Antibody side chains at the surface of Darcynin 1

The target was Darcynin 1, a protein from Actinomycetes. Its binding site spanned helices, strands and loops, with many acidic residues and arginines. The binder was an antibody Fv, numbered here sequentially along each chain. All structures and binding outcomes were computer predictions, not measurements.

Target sequence: MRYGIVLTCTVTPRWLALSREERDAMRAAHLDPVFAAYADRVRARFFDAEAFNGRFSDFAVLETDDLGAYYFLVEALRDTPLVSEGHFVLGEVFLGVEDGFQAYQRALAEGAGSR

Starting design, the first baseline: VH: EVQLVESGGGLVQPGGSLRLSCAASGFDIGPSAMNWVRQAPGKGLEWVGEIRQHFGEDTTHYAESVKGRFTISRDDSKNSLYLQMNSLKTEDTAVYYCARLRIYSNTPVSEEYRVDPWGQGTTVTVSS VL: DIVMTQTPLSLSVTPGQPASISCKSSQSLLTSLGYNYLNWVLQKPGQSPQRLIYEASNRDSGVPDRFSGSGSGTDFTLKISRVEAEDVGVYYCMQDYSPPTFGQGTKLEIK

The predicted pose of the binder on its target:
């Protein structure tokens, strides 16, 4: 099965107090390696969202056929100084199955013959 | 410098067994989905199988042509991938490559992670 | 299994001329999030395969800009704007939407 995932997060005043150079260094040291380690199983794109709401500043759209890889990616992300030292606060997760209704209907058609 | 090096190829009789190894350097194979791909003499590339980790357990998938005869495993402490080939047939004669076939452009700044490495290959000949 | 069909299977090109290779898949490789799970791989004579294009249109590091990939869903194209002698080899399309499968290969030769 293939899954779509939206992961929201909010940058904090501690993050906003960093210079552009410091933010780039923090991303390169702690964010990029996490997503790169799972880049063979979890596809990710990142979106700035602060101008469009007051609840979160960013979100990532993830795609994977491997929820285990996704789960470990999130665990690794929580272990970085970005999250553990309060630069980012991870928000809500929205998980869905691509074509899940069609897969269900195919399963019903096959099960009608064999249960 | 991401690198994969295959070894263990050789001449084997039909019905025999052989074990191939793939040593990885420059990245950790543990979180990666690793693959074996083969190429028969004068033929195209054929996917053989994959190994990945799912909730701490290794999960494998195989091409129908090798299912039940080939087993993929790995040893994370040696950063190495293995292909155990049993009940070999003459049609298994090929150069065998290990490869990381899928890598997504997840980060704009980490160019080193975009390399999709293939090894140099190791030759398996199954002949009477 | 997703069947990948390449045309042509052989191509003979005068240096400096363009080349074009078509790849068709037996089912869509496009996800609802807009990703095409299609790659192009080159195997030069006597060498291991190497990836040229990933996600249908993105060049790998070090791949010359005369190589371009296009297409979506089931129909994909690799173009070489001006073929050079170093471009000889066999070109494969490969899907990574499900367990990987390869096209038959297109042998590119210099006339």
């Amino acid at each position: 099965m293939r899954y779509g995932i939206v992961l929201t997060c909010t940058v904090t005043p501690r993050w906003l107090a960093l210079s552009r150079e410091e933010r780039d260094a923090m991303r390169a040291a702690h964010l990029d390696p996490v997503f790169a380690a799972y880049a063979d199983r979890v596809r990710a794109r990142f979106f700035d969202a602060e101008a469009f709401n007051g609840r979160f500043s960013d979100f990532a759209v993830l795609e994977t056929d491997d929820l285990g890889a996704y789960y470990f990616l999130v665990e690794a992300l929580r272990d970085t100084p970005l999250v553990s030292e309060g630069h980012f606060v991870l928000g809500e997760v929205f998980l869905g199955v691509e074509d899940g209704f069609q897969a269900y209907q195919r399963a019903l058609a096959e099960g009608a013959g064999s249960r | 410098e991401v690198q994969l090096v295959e070894s263990g190829g050789g001449l084997v009789q039909p019905g025999g067994s052989l074990r191939l190894s793939c040593a990885a350097s420059g990245f950790d194979i543990g979180p990666s989905a690793m693959n074996w791909v083969r190429q028969a003499p004068g033929k195209g590339l054929e996917w053989v199988g994959e190994i990945r980790q799912h909730f701490g357990e290794d999960t494998t998938h195989y091409a129908e042509s090798v299912k039940g005869r080939f087993t993929i495993s790995r040893d994370d402490s040696k950063n190495s991938l293995y292909l155990q080939m049993n009940s070999l047939k003459t049609e298994d004669t090929a150069v065998y490559y290990c490869a990381r076939l899928r890598i997504y452009s997840n980060t704009p700044v980490s160019e080193e992670y975009r390399v999709d490495p293939w090894g140099q290959g190791t030759t398996v000949t199954v002949s009477s | 299994d997703i069947v990948m069909t390449q045309t042509p299977l052989s191509l003979s090109v005068t240096p400096g001329q363009p080349a074009s290779i078509s790849c068709k898949s037996s089912q869509s490789l496009l996800t609802s999030l807009g990703y095409n799970y299609l790659n192009w791989v080159l195997q030069k004579p006597g060498q291991s395969p190497q990836r040229l294009i990933y996600e249908a249109s993105n060049r790998d590091s070090g791949v010359p800009d005369r190589f371009s990939g296009s297409g979506s869903g089931t129909d994909f194209t690799l173009k070489i704007s001006r073929v050079e002698a170093e471009d000889v080899g066999v070109y494969y399309c490969m899907q990574d939407y499900s367990p990987p499968t390869f096209g038959q290969g297109t042998k590119l030769e210099i006339k």

1. The first candidate changed G to R at heavy-chain position 56, in CDR-H2, where glycine had grazed target F72. The binder ended up with worse predicted binding, and the baseline stayed. The pose was too uncertain to interpret, though arginine may have been too bulky for this loop.

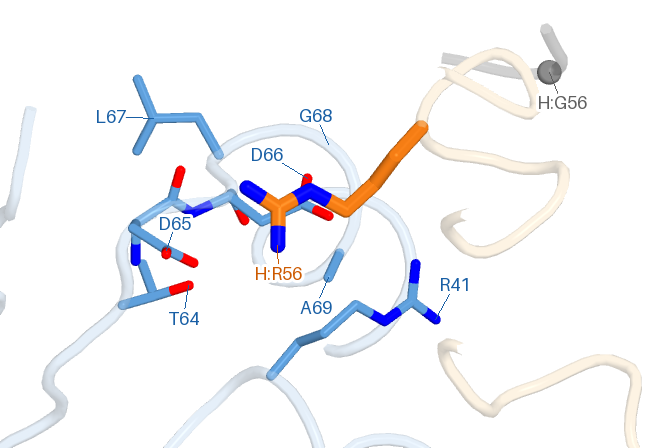
Heavy-chain G to R at position 56, overlaid on the earlier pose, with the old residue gray, the new one orange and target residues, including D65, D66 and G68, blue. These views use one predicted model apiece and draw its polar contacts as dashes; the description keeps to bonds found in a majority of the models.

2. Next came Y to F at heavy-chain position 104, in CDR-H3. Tyrosine had lain along target A39 through R43, sharing a backbone hydrogen bond with A39. The replacement left the predicted hold tighter and was kept. Phenylalanine made the same contacts, suggesting that the ring did the packing while the hydroxyl cost energy to pull out of water.

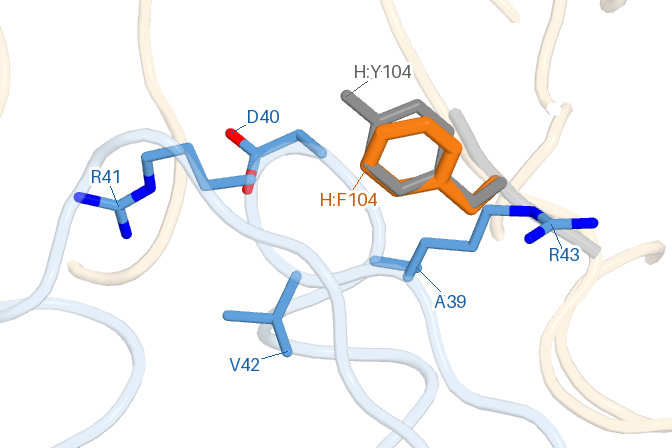
Heavy-chain Y to F at position 104, beside target A39 through R43.

3. This candidate changed T to Y at light-chain position 31, in CDR-L1. Threonine had rested against target R2 and E63, hydrogen-bonding to the latter. The computed verdict was strongly destabilizing for binding, and threonine stayed. No reliable pose emerged, but a large ring plausibly could not fit where a short polar side chain had.

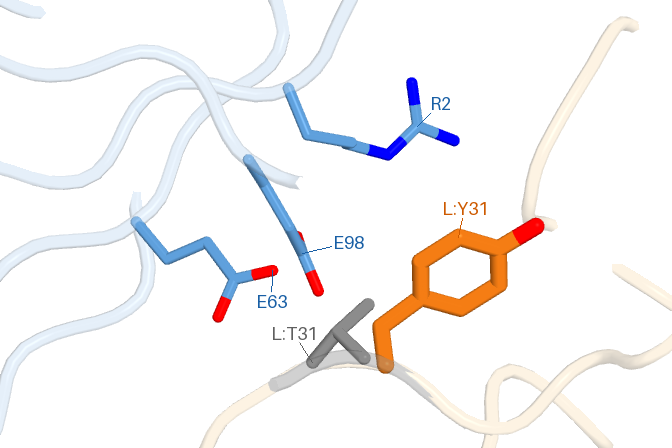
Light-chain T to Y at position 31, with target R2, E63 and E98.

4. Next door came S to V at light-chain position 32, where serine had hydrogen-bonded to target E98 through both backbone and side chain. The modelled grip was no tighter or looser, so the baseline stood. Valine retained the backbone bond and packing against E98, implying that the serine hydroxyl added little.

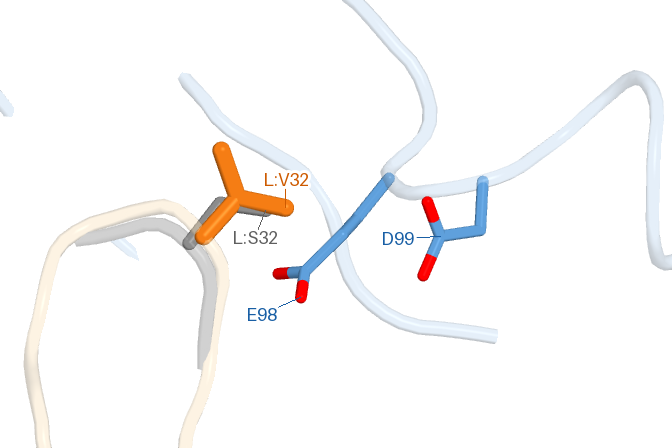
Light-chain S to V at position 32, near target E98 and D99.

5. Two CDR-H1 replacements came together: S to A at heavy-chain position 32 and A to L at position 33. Serine had brushed target D40 and R41, while alanine had touched R41 and made a backbone hydrogen bond to D40. So edited, the antibody was expected to bind more strongly, and it became the baseline. Position 32 kept its faint contacts, and leucine added packing against D40. Fuller packing may have helped, but neither replacement was tested alone.

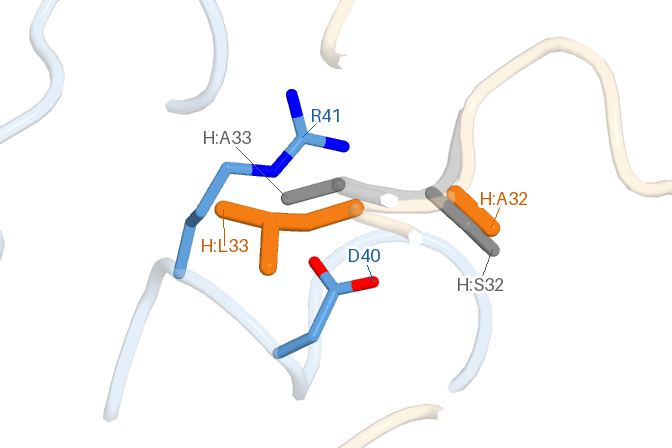
Heavy-chain S to A at position 32 and A to L at position 33, with target D40 and R41.

6. Another pair combined A to D at heavy-chain position 32 with Y to F at light-chain position 35, in CDR-L1. Alanine had skimmed target D40 and R41, and tyrosine had leaned on R43, R45 and E63. Predicted binding ended up far worse, and both were dropped. Phenylalanine kept its neighbours and added target A44, while aspartate grazed A37 and R41. However, the pose shifted: heavy-chain R100 and R102 lost bonds to target D40, and heavy-chain F55 left target Y71. An acid near D40 may have been repelled, though the two replacements could not be separated.

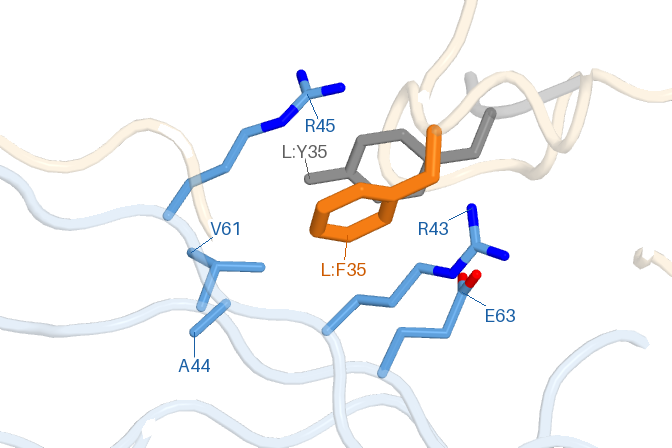
Light-chain Y to F at position 35, with target R43, A44, R45 and E63.

7. This candidate changed H to N at heavy-chain position 54, in CDR-H2. In the baseline, histidine had only glancing contact with target D66 and G68. The replacement left the computed hold tighter and was carried forward. Asparagine also brushed target R41 and A69, while light-chain Y35 lost contact with target R45. A smaller amide may have suited this polar patch, but such faint contacts did not explain the gain.

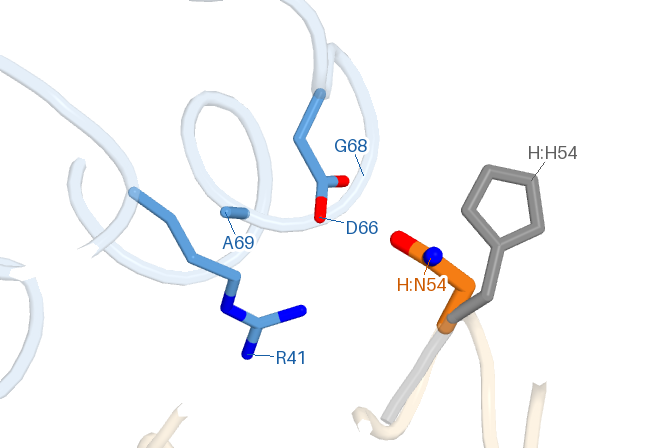
Heavy-chain H to N at position 54, among target R41, D66, G68 and A69.

8. Next was R to Y at heavy-chain position 100, in CDR-H3, where arginine had formed a salt bridge with target D40. The change was predicted to be strongly destabilizing for binding and was discarded. Tyrosine still touched D40, but heavy-chain P31 and R52 lost packing against target A37 and R41, respectively. A neutral ring was probably a poor substitute for a positive charge.

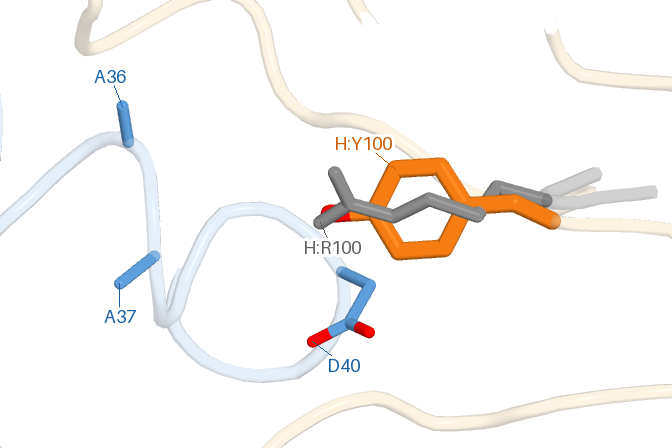
Heavy-chain R to Y at position 100, near target A36, A37 and D40.

9. In CDR-L3 came Y to P at light-chain position 97. Tyrosine had pressed against target R2, with hydrogen bonds from both backbone and side chain. The predicted grip was far looser, so tyrosine remained. Proline hardly reached R2, and heavy-chain F104 lost packing against target A39, although heavy-chain T107 gained a backbone bond to target A44. Proline lacks a hydroxyl and constrains the backbone, which likely undid the R2 contacts.

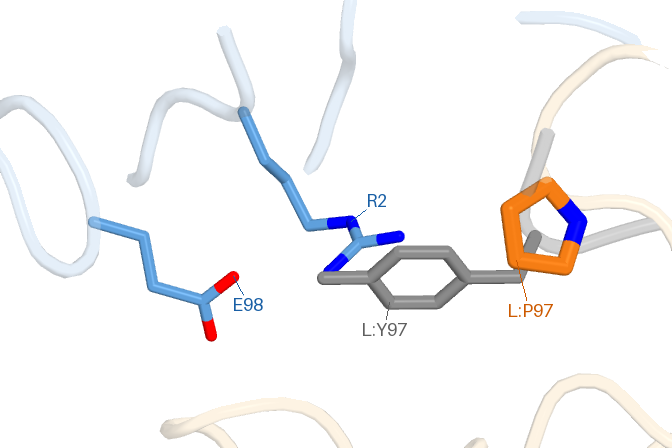
Light-chain Y to P at position 97, with target R2 and E98.

10. This candidate changed Y to N at light-chain position 35, where tyrosine by then rested only on target R43. With this replacement, the antibody was expected to bind more strongly, giving a new baseline. Asparagine kept the R43 contact, heavy-chain N54 gained a hydrogen bond to target D66, and heavy-chain I103 met target A39. The smaller residue perhaps let the heavy chain settle more closely.

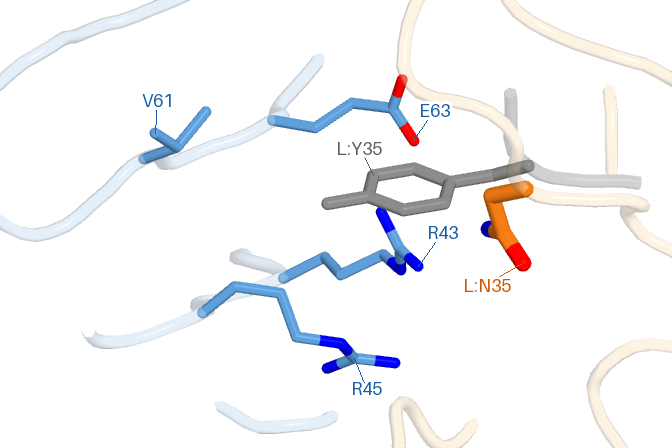
Light-chain Y to N at position 35, near target R43, R45, V61 and E63.

11. Here R to Q at heavy-chain position 52, in CDR-H2, accompanied T to I at light-chain position 31. Arginine had formed salt bridges with target D65 and D66 despite lying against the positive R41, and threonine had hydrogen-bonded to target E63. Modelled binding ended up far worse, and neither was kept. Glutamine hydrogen-bonded to R41 and isoleucine touched only R2, while heavy-chain R102 also lost its bridge to D65. Stripping partners from the target's acids was the likely cause, though each replacement's share was unknown.

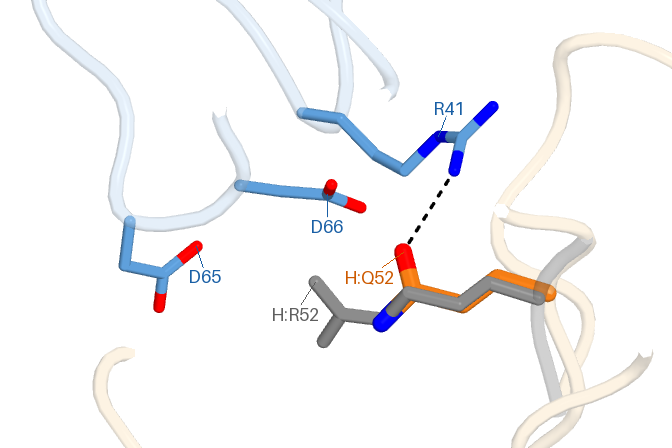
Heavy-chain R to Q at position 52, with target R41, D65 and D66.

12. Next came L to Q at heavy-chain position 33, where leucine had touched target R41 and bonded to D40 through its backbone. This left the predicted hold about as it was, and leucine stayed. Glutamine reproduced both contacts, suggesting that the position did not require a hydrophobic side chain.

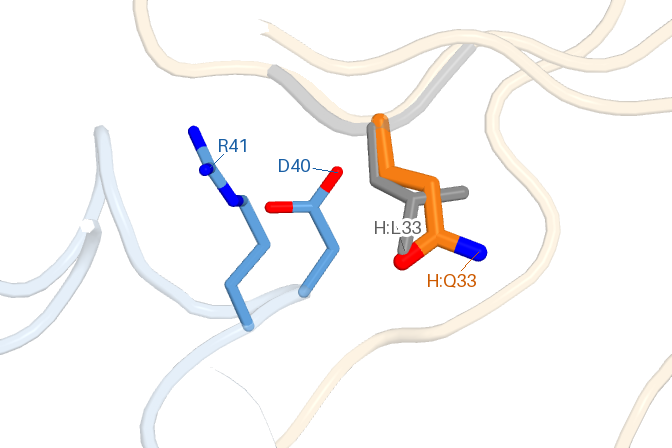
Heavy-chain L to Q at position 33, beside target D40 and R41.

13. This candidate changed F to Y at heavy-chain position 104, where phenylalanine had covered target A39 through R43. The computed verdict was strongly destabilizing for binding, so the baseline stood. Tyrosine kept the backbone bond to A39, but both it and heavy-chain I103 lost packing there, and heavy-chain N54 lost hydrogen bonds to target R41 and D66. New packing elsewhere, on target F35, A36 and D40, apparently could not offset the cost of accommodating the hydroxyl.

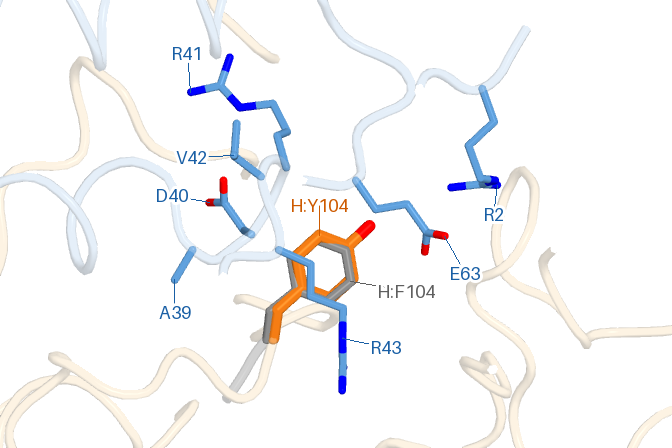
Heavy-chain F to Y at position 104, with target R2, A39 through R43, and E63.

14. Then came R to L at heavy-chain position 100, where the baseline's arginine lay against target D40. The modelled grip was far looser, and arginine was retained. No trustworthy pose was available, but as with tyrosine, removing a positive charge beside D40 was a plausible reason.

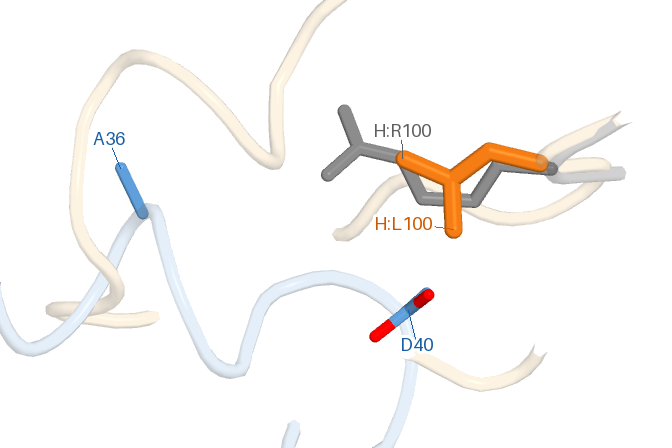
Heavy-chain R to L at position 100, overlaid on the earlier pose near target A36 and D40.

The best design was candidate 10, with a confidently modelled interface and far better predicted binding than the start. It carried heavy-chain A32, L33, N54 and F104, plus light-chain N35.

Final design: VH: EVQLVESGGGLVQPGGSLRLSCAASGFDIGPALMNWVRQAPGKGLEWVGEIRQNFGEDTTHYAESVKGRFTISRDDSKNSLYLQMNSLKTEDTAVYYCARLRIFSNTPVSEEYRVDPWGQGTTVTVSS VL: DIVMTQTPLSLSVTPGQPASISCKSSQSLLTSLGNNYLNWVLQKPGQSPQRLIYEASNRDSGVPDRFSGSGSGTDFTLKISRVEAEDVGVYYCMQDYSPPTFGQGTKLEIK

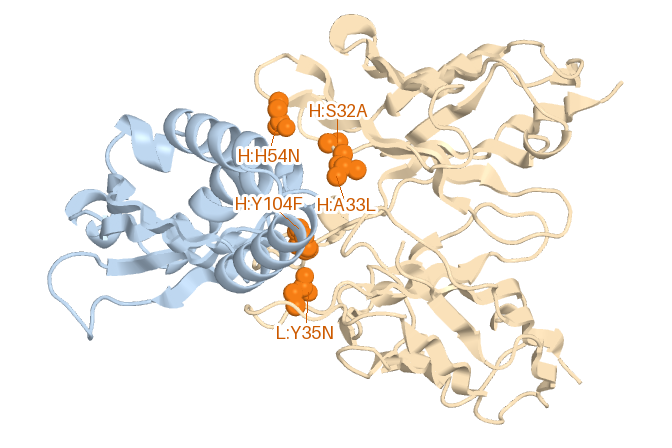
The final complex, with the target pale blue, the binder pale orange and side chains that differ from the start as orange spheres.

Overall, the predictions favored giving this target's acids charged or polar partners: heavy-chain R52 at target D65 and D66, heavy-chain R100 beside target D40, and the small light-chain T31 at target E63. They also favored a ring without a hydroxyl at heavy-chain position 104, along target A39 through R43, and tyrosine at light-chain position 97, against target R2. Compact asparagines were preferred to the original rings at heavy-chain position 54 and light-chain position 35.

Heavy-chain position 33 and light-chain position 32, both hydrogen-bonded through their backbones, tolerated some variation. The predictions argued against neutral residues at heavy-chain position 100, bulk at light-chain position 31, arginine at heavy-chain position 56 and proline at light-chain position 97. On paired evidence only, they also disfavored losing heavy-chain R52 or placing an acid at heavy-chain position 32.